# Single-residue variants of a nanobody against the DNA/RNA-binding protein Alba

The target is the DNA/RNA-binding protein Alba from Nitrososphaerota, and the binder is a nanobody. Residues are numbered sequentially along each chain as shown.

Target sequence: MTSENSNKSNITEERNIIFIGTKPIMSYVSATLTQLSTRPSITIKARGKRITQAVDVSQMIVKRMDTVGYVISDVRISSDSLTSQDGKQRNVSNMEIDITKE

Starting nanobody, the first baseline: QVQLQESGGGLVQPGGSLRLSCAASGSSFIIIVAGWYRQDPGKGRELVALINSGGNILYAGSVKGRFTISRDNAKNTVYLEMSSLKPEDTAVYYCNAIIQLSGGDIEEFWGQGTQVTVSS

Predicted structure:
Amino acid sequence: MTSENSNKSNITEERNIIFIGTKPIMSYVSATLTQLSTRPSITIKARGKRITQAVDVSQMIVKRMDTVGYVISDVRISSDSLTSQDGKQRNVSNMEIDITKE
Amino acid sequence: QVQLQESGGGLVQPGGSLRLSCAASGSSFIIIVAGWYRQDPGKGRELVALINSGGNILYAGSVKGRFTISRDNAKNTVYLEMSSLKPEDTAVYYCNAIIQLSGGDIEEFWGQGTQVTVSS
């Protein structure tokens, strides 16, 4: 069965997503630079304490690429209620940062 | 540790060509992303070109079609072939690399810069 949702896939495929995890910060910077070599935009996503690192990555990208026309075009924040491995309910902050070529 | 050394700069007439080289030396390392930046007096450094380990390339709009970046992984060297040079290309050109070191750390390195002057 082949998928028929090419329009929805096209919108999703036009936005590369980098999830900030436990790798060194320059890993995310290099990945972002690599994706922007082939894409007009990228979204950096992070949860909880990784949000600071997402902001750091986004700033390192924009500052070096601002003369090429890349800017932060949107920032979205939200909160989820999740059950931790210890069984407690916890609120977890989310952040998405869009970097787009104007 | 790791050092980047640019070479190939100089004085050239408008319409001329130059080839810049950036040699990385030091202990065992892997170049993840490399590139060239340039700086006019009184301005910040602007991106000229980037190349990653997979061969994907990004050019600043002002140099696209005139400059070509490449890398030779065996020599740990990154090149910038510059053609159809214009006076506005006059700048100090800096090599930059994001490098994975033998201990697994990923760090950014800059060269000392090489002057390119395009003048009649």

The structures and the outcomes below are all computed, not measured; they are likely, but remain unverified predictions from a structural model.

## 1. I98V

The I98V variant scored far below the baseline, and I98 was kept. This residue sits in CDR3, where the isoleucine packed against M26 and S30, two helical residues of the target. With valine in its place, the model no longer settled on a placement of the nanobody that could be trusted, so no new contacts can be described. The swap removes a single methylene group from a hydrophobic side chain. The likely reason for the drop is that the shorter side chain filled the space beside M26 and S30 less well.

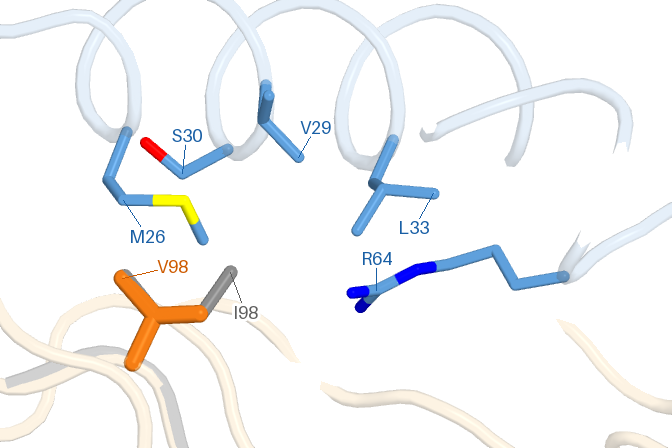
Close-up of I98V laid onto the earlier design's pose, with the old side chain in gray, the new one in orange and target residues M26, V29, S30, L33 and R64 in blue. Here and below, any dashes link polar atoms that lie close in one sampled model; the discussion ignores those that don't recur across predictions.

## 2. L50F

L50F was predicted to be advantageous: the variant scored above the baseline and replaced it. Position 50 lies in CDR2. The original leucine touched only L33 of the target, a hydrophobic helical residue. The phenylalanine kept that contact and added S37 and M65, so one side chain now reached three target residues. A plausible reason is size, since the larger aromatic ring offers more nonpolar surface to L33 and M65. F50 was therefore part of the baseline from here on.

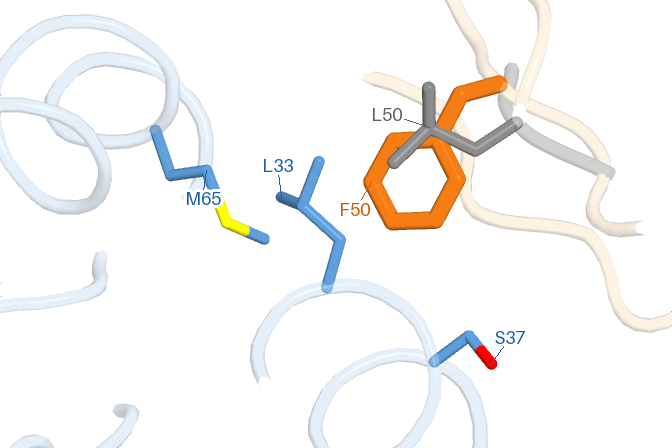
Close-up of L50F with target residues L33, S37 and M65.

## 3. E108F

Replacing E108 with phenylalanine was predicted to be severely damaging, and the baseline stood. The glutamate, in CDR3, did two things at the interface: it packed against M26 and formed a salt bridge with R64, a positively charged residue of the target. The variant gave no binding arrangement in which the model had confidence. Phenylalanine is hydrophobic and could in principle have lain against M26, but it carries no charge. Losing the negative partner for R64 probably accounts for much of the fall.

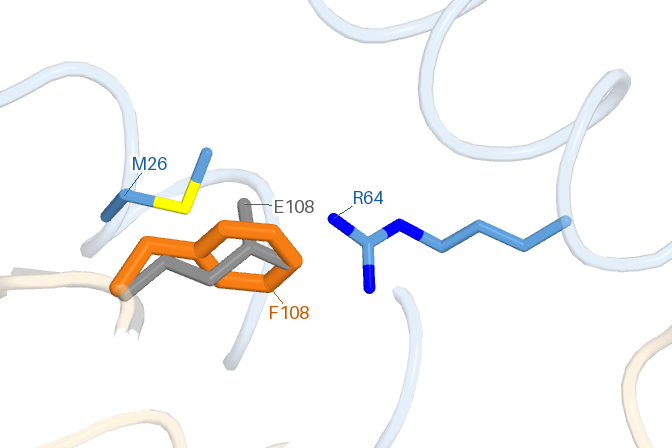
Close-up of E108F laid onto the earlier design's pose, with target residues M26 and R64.

## 4. Y59I

The Y59I variant scored below the baseline and was not carried forward. Y59 sits at the end of CDR2, at the rim of the interface, where the tyrosine made only marginal contact with V68, a loop residue of the target. The isoleucine made the same slight contact. Elsewhere the modelled interface even grew: V33 reached L33 of the target, and L47 packed against R64 while its backbone hydrogen-bonded to T67. The contacts therefore do not explain why this swap was unfavorable.

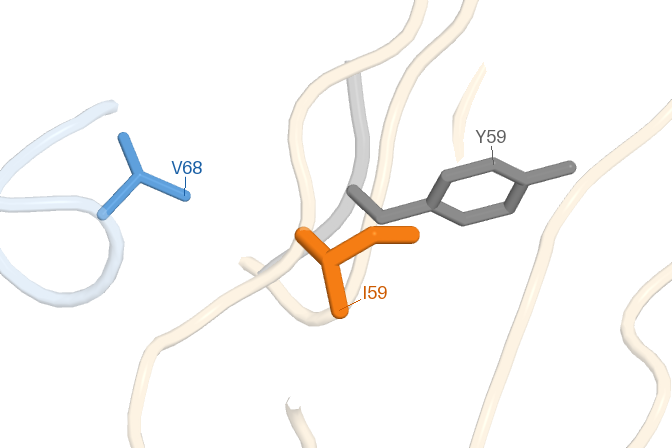
Close-up of Y59I with target residue V68.

## 5. I98M

At position 98 in CDR3, the swap to methionine was predicted to be damaging, though a placement was still found, and I98 was retained. The isoleucine had packed on M26 and S30. The methionine kept S30, gave up M26, and turned to V29 and L33 instead. Around it, the backbone of L47 gained a hydrogen bond to T67 and N52 gained one to S37, while L47 lost its packing on V68. Methionine is hydrophobic too, so the longer, more flexible side chain probably suited this site less well because of its shape.

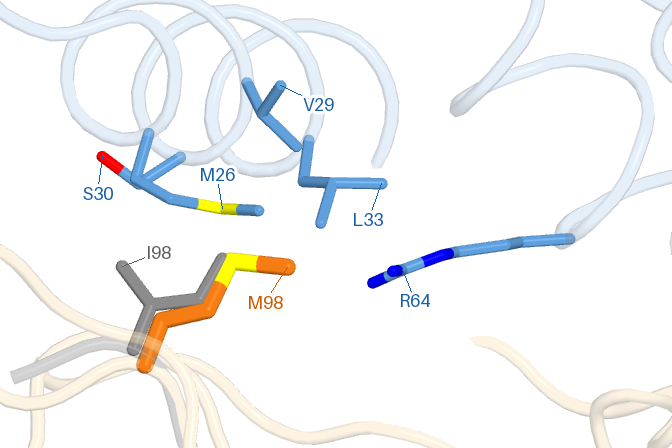
Close-up of I98M with target residues M26, V29, S30, L33 and R64.

## 6. L58F

L58F scored far below the baseline, which stayed unchanged. L58 is a CDR2 residue, and in the baseline of this stage its side chain packed on M65, V68 and Y70, a largely nonpolar patch of the target. For the phenylalanine variant the model offered no dependable pose, so its contacts are unknown. Both side chains are hydrophobic, which makes size the likelier problem: the bulkier ring may not have fitted where leucine did. The aromatic residue that was favorable at position 50 was thus unfavorable at this neighboring CDR2 site.

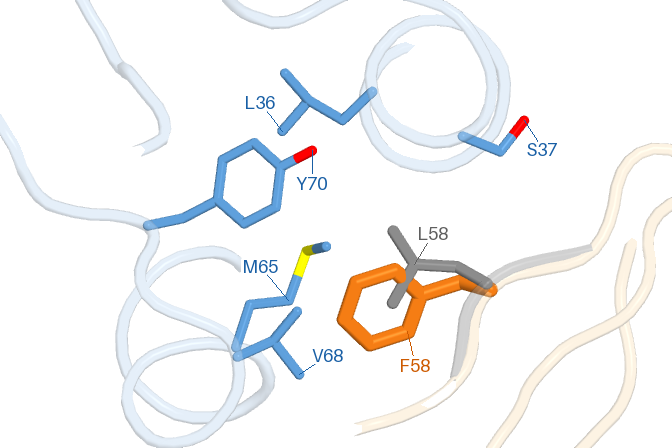
Close-up of L58F laid onto the earlier design's pose, with target residues L36, S37, M65, V68 and Y70.

## 7. I106V

The I106V variant scored above the baseline and became the new one, now carrying F50 and V106. Position 106 is in CDR3. Its isoleucine had packed on M26 and S27; the valine held both and also touched P24, a loop residue just before them. N52, in CDR2, gained a hydrogen bond to T34 in the same model. The swap makes a hydrophobic side chain slightly smaller, and the likely benefit is a closer fit against P24, M26 and S27.

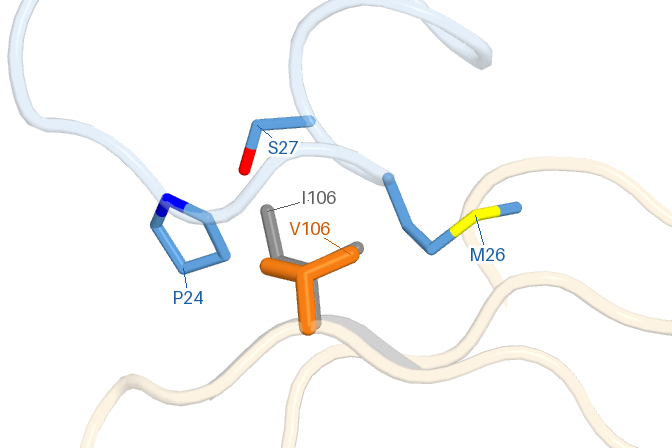
Close-up of I106V with target residues P24, M26 and S27.

## 8. N52S

N52S was predicted to be tolerated: it scored level with the baseline, but brought no gain and was not adopted. N52 sits in CDR2, where its side chain hydrogen-bonded to T34, a polar helical residue of the target. The serine no longer made that bond but still packed on T34. Serine is small and polar like the residue beside it, and this compatibility probably made up for the lost hydrogen bond.

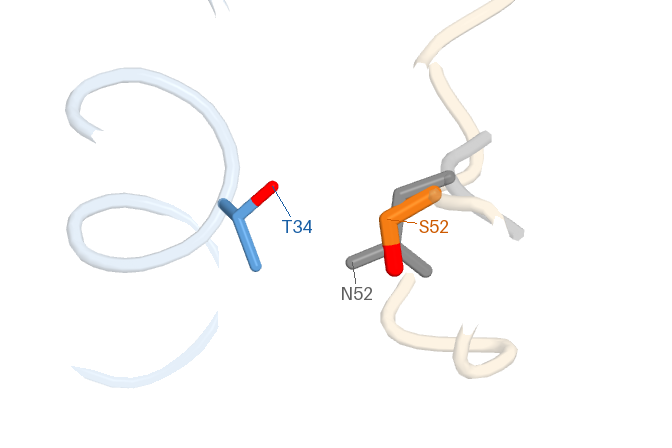
Close-up of N52S with target residue T34.

## 9. N52G

Glycine at the same CDR2 position fared very differently, scoring far below the baseline, so N52 remained. Here the hydrogen bond to T34 disappeared and nothing replaced it, leaving residue 52 without a lasting contact to the target. Two contacts to T67 did appear elsewhere, a hydrogen bond from the backbone of L47 and packing by A60, but they did not rescue the score. Glycine has no side chain to offer T34, which is the most likely cause of the loss.

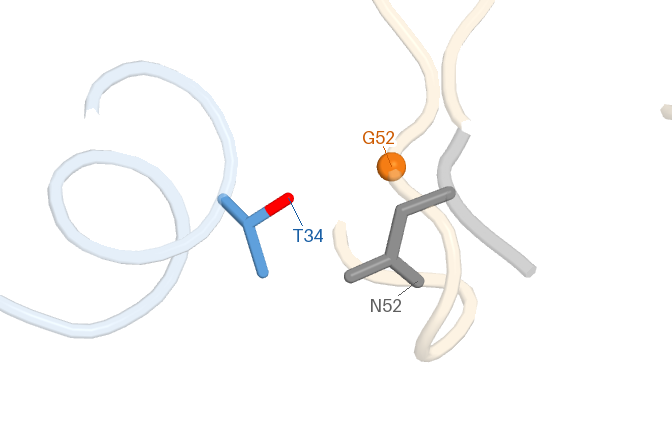
Close-up of N52G with target residue T34.

## 10. I32A

The swap of I32 to alanine was predicted to be damaging, and the baseline was left as it was. I32 belongs to CDR1 and sat at the edge of the contact area, making only a faint approach to S30 of the target. Alanine made the same faint approach, and no other change in contacts was seen. The modelled interface therefore gives no reason for the lower score. An effect within the nanobody itself, where a large hydrophobic side chain was cut back to a methyl group, is possible but not shown.

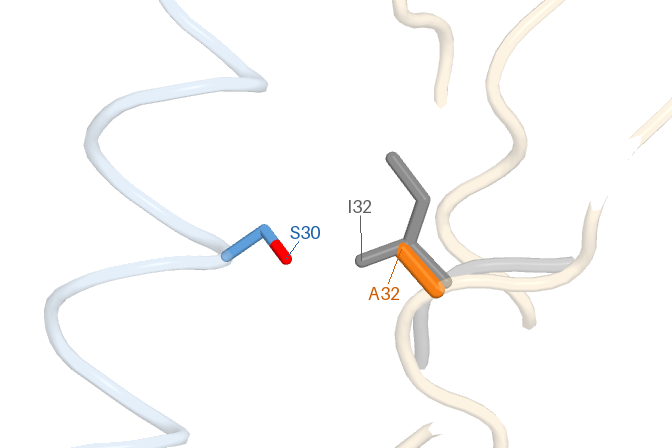
Close-up of I32A with target residue S30.

## 11. E108W

E108W scored far below the baseline, and the glutamate stayed in place. In CDR3, E108 still packed on M26 and held its salt bridge with R64 of the target. With tryptophan there, the model could not place the nanobody with any confidence. As with phenylalanine at this position, a large aromatic side chain took the place of an acidic one. The likely reason is again the missing negative charge opposite R64, although the added bulk may have contributed.

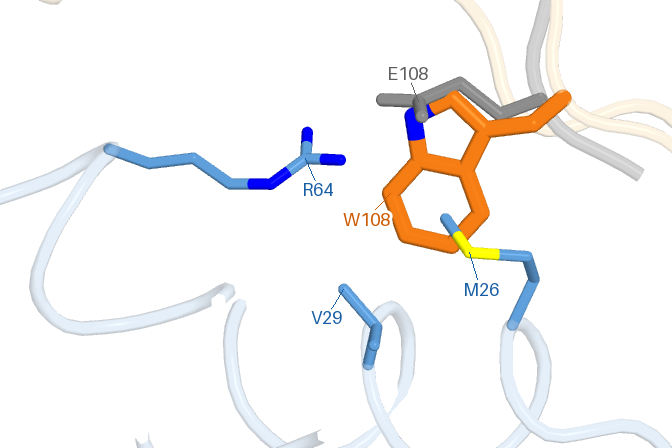
Close-up of E108W laid onto the earlier design's pose, with target residues M26, V29 and R64.

## 12. N96S

N96S was predicted to be damaging, and N96 was kept. This CDR3 residue lay near R64 of the target, with only a light contact in the baseline. Serine lost even that and had no stable contact with the target at all. Both side chains are polar, but serine is shorter, so it probably failed to reach R64. The change in contacts was small, and it may not account for the whole drop.

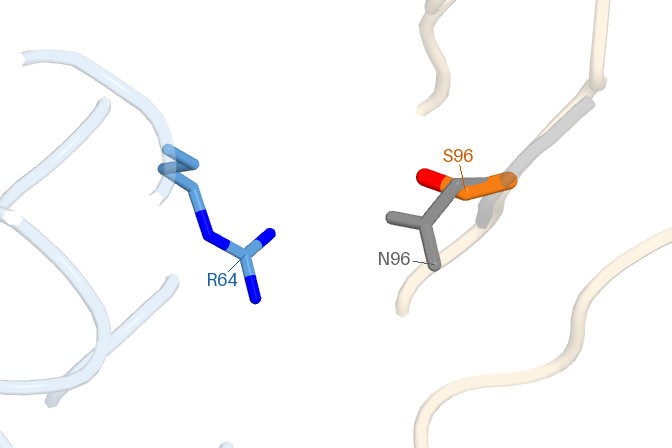
Close-up of N96S with target residue R64.

## 13. N52L

A leucine at position 52 was another swap predicted to be severely damaging, and the baseline did not change. The asparagine's hydrogen bond to T34 was lost, and the leucine found no steady partner on the target. The nanobody also shifted in its modelled pose, and with that shift F50 lost its packing on S37 and V106 lost its packing on P24. A hydrophobic side chain cannot hydrogen-bond to T34, and this mismatch in polarity is the likely reason that leucine failed where serine was tolerated.

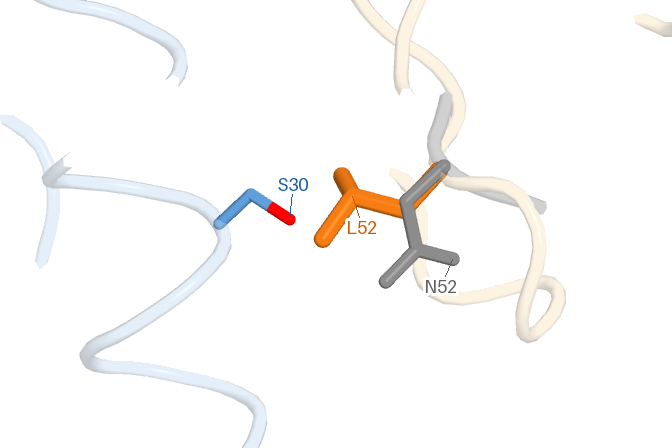
Close-up of N52L, with the old binder laid onto the new pose and target residue S30 drawn.

## 14. L58G

The L58G variant scored far below the baseline, so L58 was retained. In the current baseline this CDR2 leucine packed on S37 and M65 of the target. Once it was replaced by glycine, no reliable pose emerged. The swap strips away the whole hydrophobic side chain, and the loss of its packing against M65 probably weakened the predicted interface. Together with the phenylalanine variant, this suggests that position 58 needs a nonpolar side chain, but one of limited size.

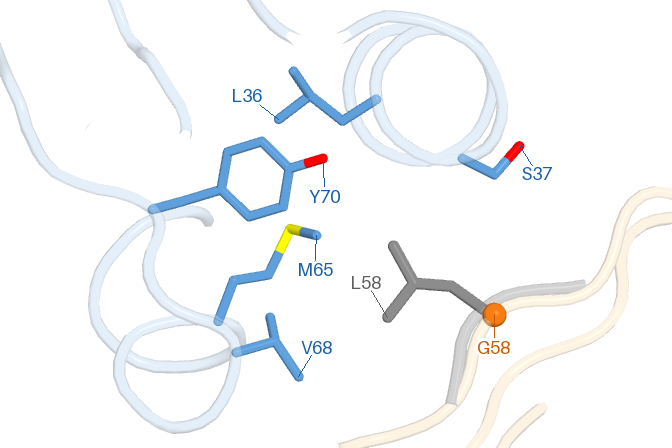
Close-up of L58G laid onto the earlier design's pose, with target residues L36, S37, M65, V68 and Y70.

## 15. I98L

Swapping I98 for leucine was predicted to be strongly damaging, and the isoleucine stayed. Leucine is an isomer of isoleucine, equally nonpolar but branched at a different point. In CDR3 it kept S30, lost M26 and moved to V29. The pose shifted as a whole: N52 lost its hydrogen bond to T34, L58 its packing on M65, and V106 its packing on P24. Since hydrophobic character was preserved, the different shape is the likely cause.

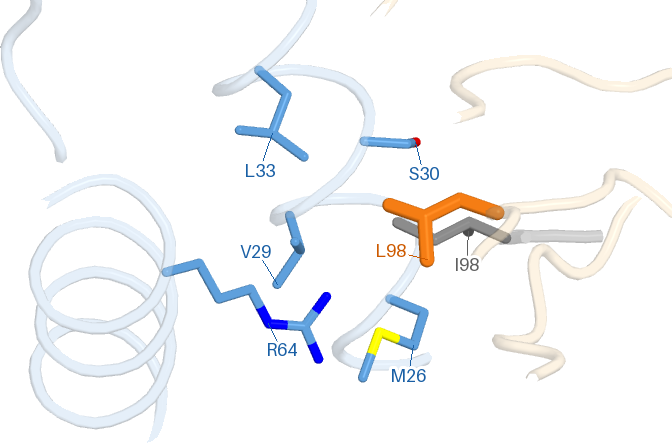
Close-up of I98L with target residues M26, V29, S30, L33 and R64.

## 16. V106T

V106T scored about the same as the baseline and was not carried forward. The threonine, in CDR3, matched the valine's packing on P24, M26 and S27 and added a hydrogen bond to S27. Valine and threonine are close in size and shape, which probably explains why the swap was tolerated. The extra hydrogen bond brought no visible benefit in the prediction, perhaps because it was offset by the cost of burying a more polar group.

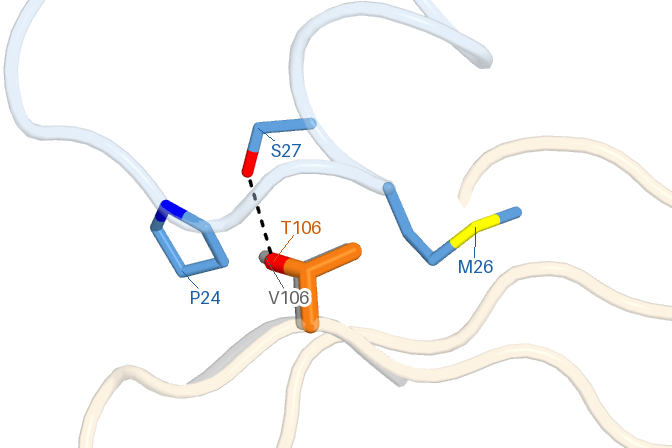
Close-up of V106T with target residues P24, M26 and S27.

## 17. F50V

With F50V the score fell far below the baseline, and F50 was kept. The phenylalanine in CDR2 had packed on L33, S37 and M65 of the target; the valine held none of them. A hydrogen bond between the backbones of L47 and R64 appeared, but did not compensate. Valine is hydrophobic as well, so the likely reason is reach: its short side chain could not span the space the aromatic ring had filled.

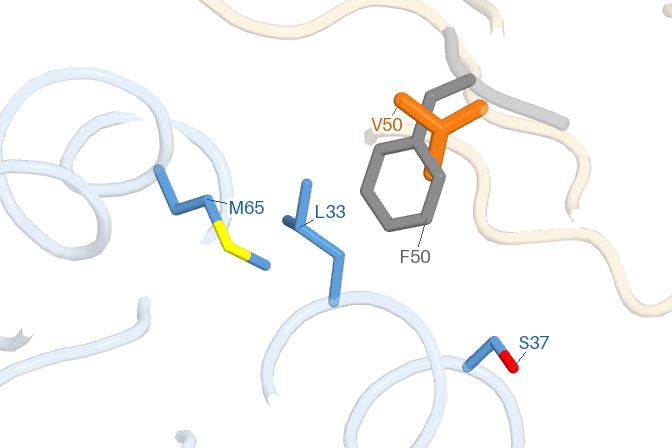
Close-up of F50V with target residues L33, S37 and M65.

## 18. I98N

The I98N variant also scored far below the baseline, leaving I98 in place. The isoleucine's packing on M26 and S30 was set against a polar asparagine in CDR3, and the model returned no pose worth trusting. Asparagine brings an amide group to a spot next to the nonpolar side chain of M26, and this loss of hydrophobic character is the likely reason for the poor result.

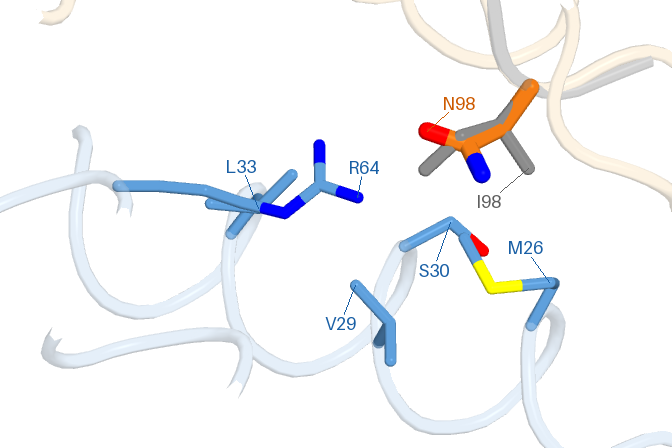
Close-up of I98N laid onto the earlier design's pose, with target residues M26, V29, S30, L33 and R64.

## 19. E108D

E108D was predicted to be advantageous, scoring above the baseline, and was adopted. Aspartate in CDR3 carries the same negative charge as glutamate on a side chain one methylene shorter. It kept both the packing on M26 and the salt bridge with R64, while L58 lost its packing on M65. The retained charge fits the failure of the two aromatic swaps here, but the contacts do not show why aspartate should outscore glutamate.

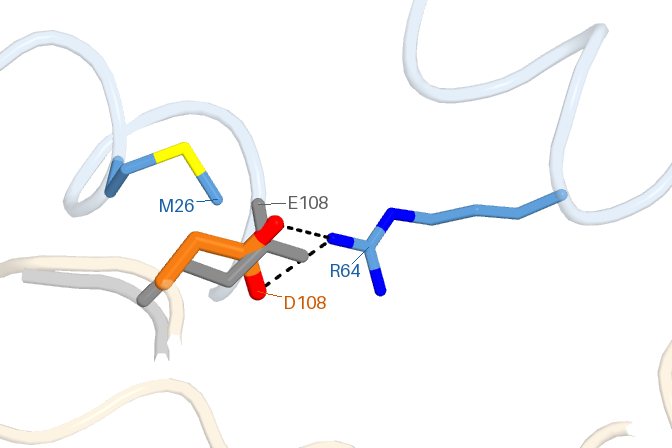
Close-up of E108D with target residues M26 and R64.

## Final design

The best design combined L50F + I106V + E108D and was predicted to be far better than the starting nanobody, with a confidently modelled interface.

Final nanobody: QVQLQESGGGLVQPGGSLRLSCAASGSSFIIIVAGWYRQDPGKGRELVAFINSGGNILYAGSVKGRFTISRDNAKNTVYLEMSSLKPEDTAVYYCNAIIQLSGGDVEDFWGQGTQVTVSS

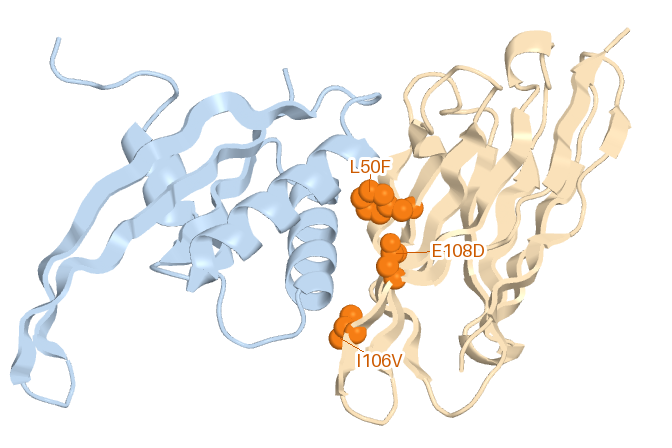
The whole final complex, with the target in pale blue, the binder in pale orange and the side chains that differ from the start as orange spheres.

## What this target wants from a binder

The predictions favor a nanobody that sets hydrophobic side chains against the target's M26, L33 and M65 and an acidic one against R64. In CDR2, position 50 favored a large aromatic: phenylalanine outscored leucine, and valine lost contact. Position 52 favored a small polar side chain beside T34; asparagine and serine scored alike, while glycine and leucine failed. Position 58 favored leucine, with phenylalanine too large, it seems, and glycine too small.

In CDR3, position 98 was the least forgiving. Only isoleucine served beside M26 and S30, and valine, leucine, methionine and asparagine all scored lower. Position 106 favored a compact, branched side chain, either valine or threonine, against P24, M26 and S27. Position 108 favored a negative charge facing R64, with aspartate ahead of glutamate, and aromatics there are best avoided. N96 also appears worth keeping, since it hydrogen-bonded to R64 in the final model and serine scored lower.

Some doubt remains. I32 and Y59 were better left alone, for reasons the contacts do not reveal. V33, Y37, E46 and L47 also touched the target, but were never varied, so their importance is untested.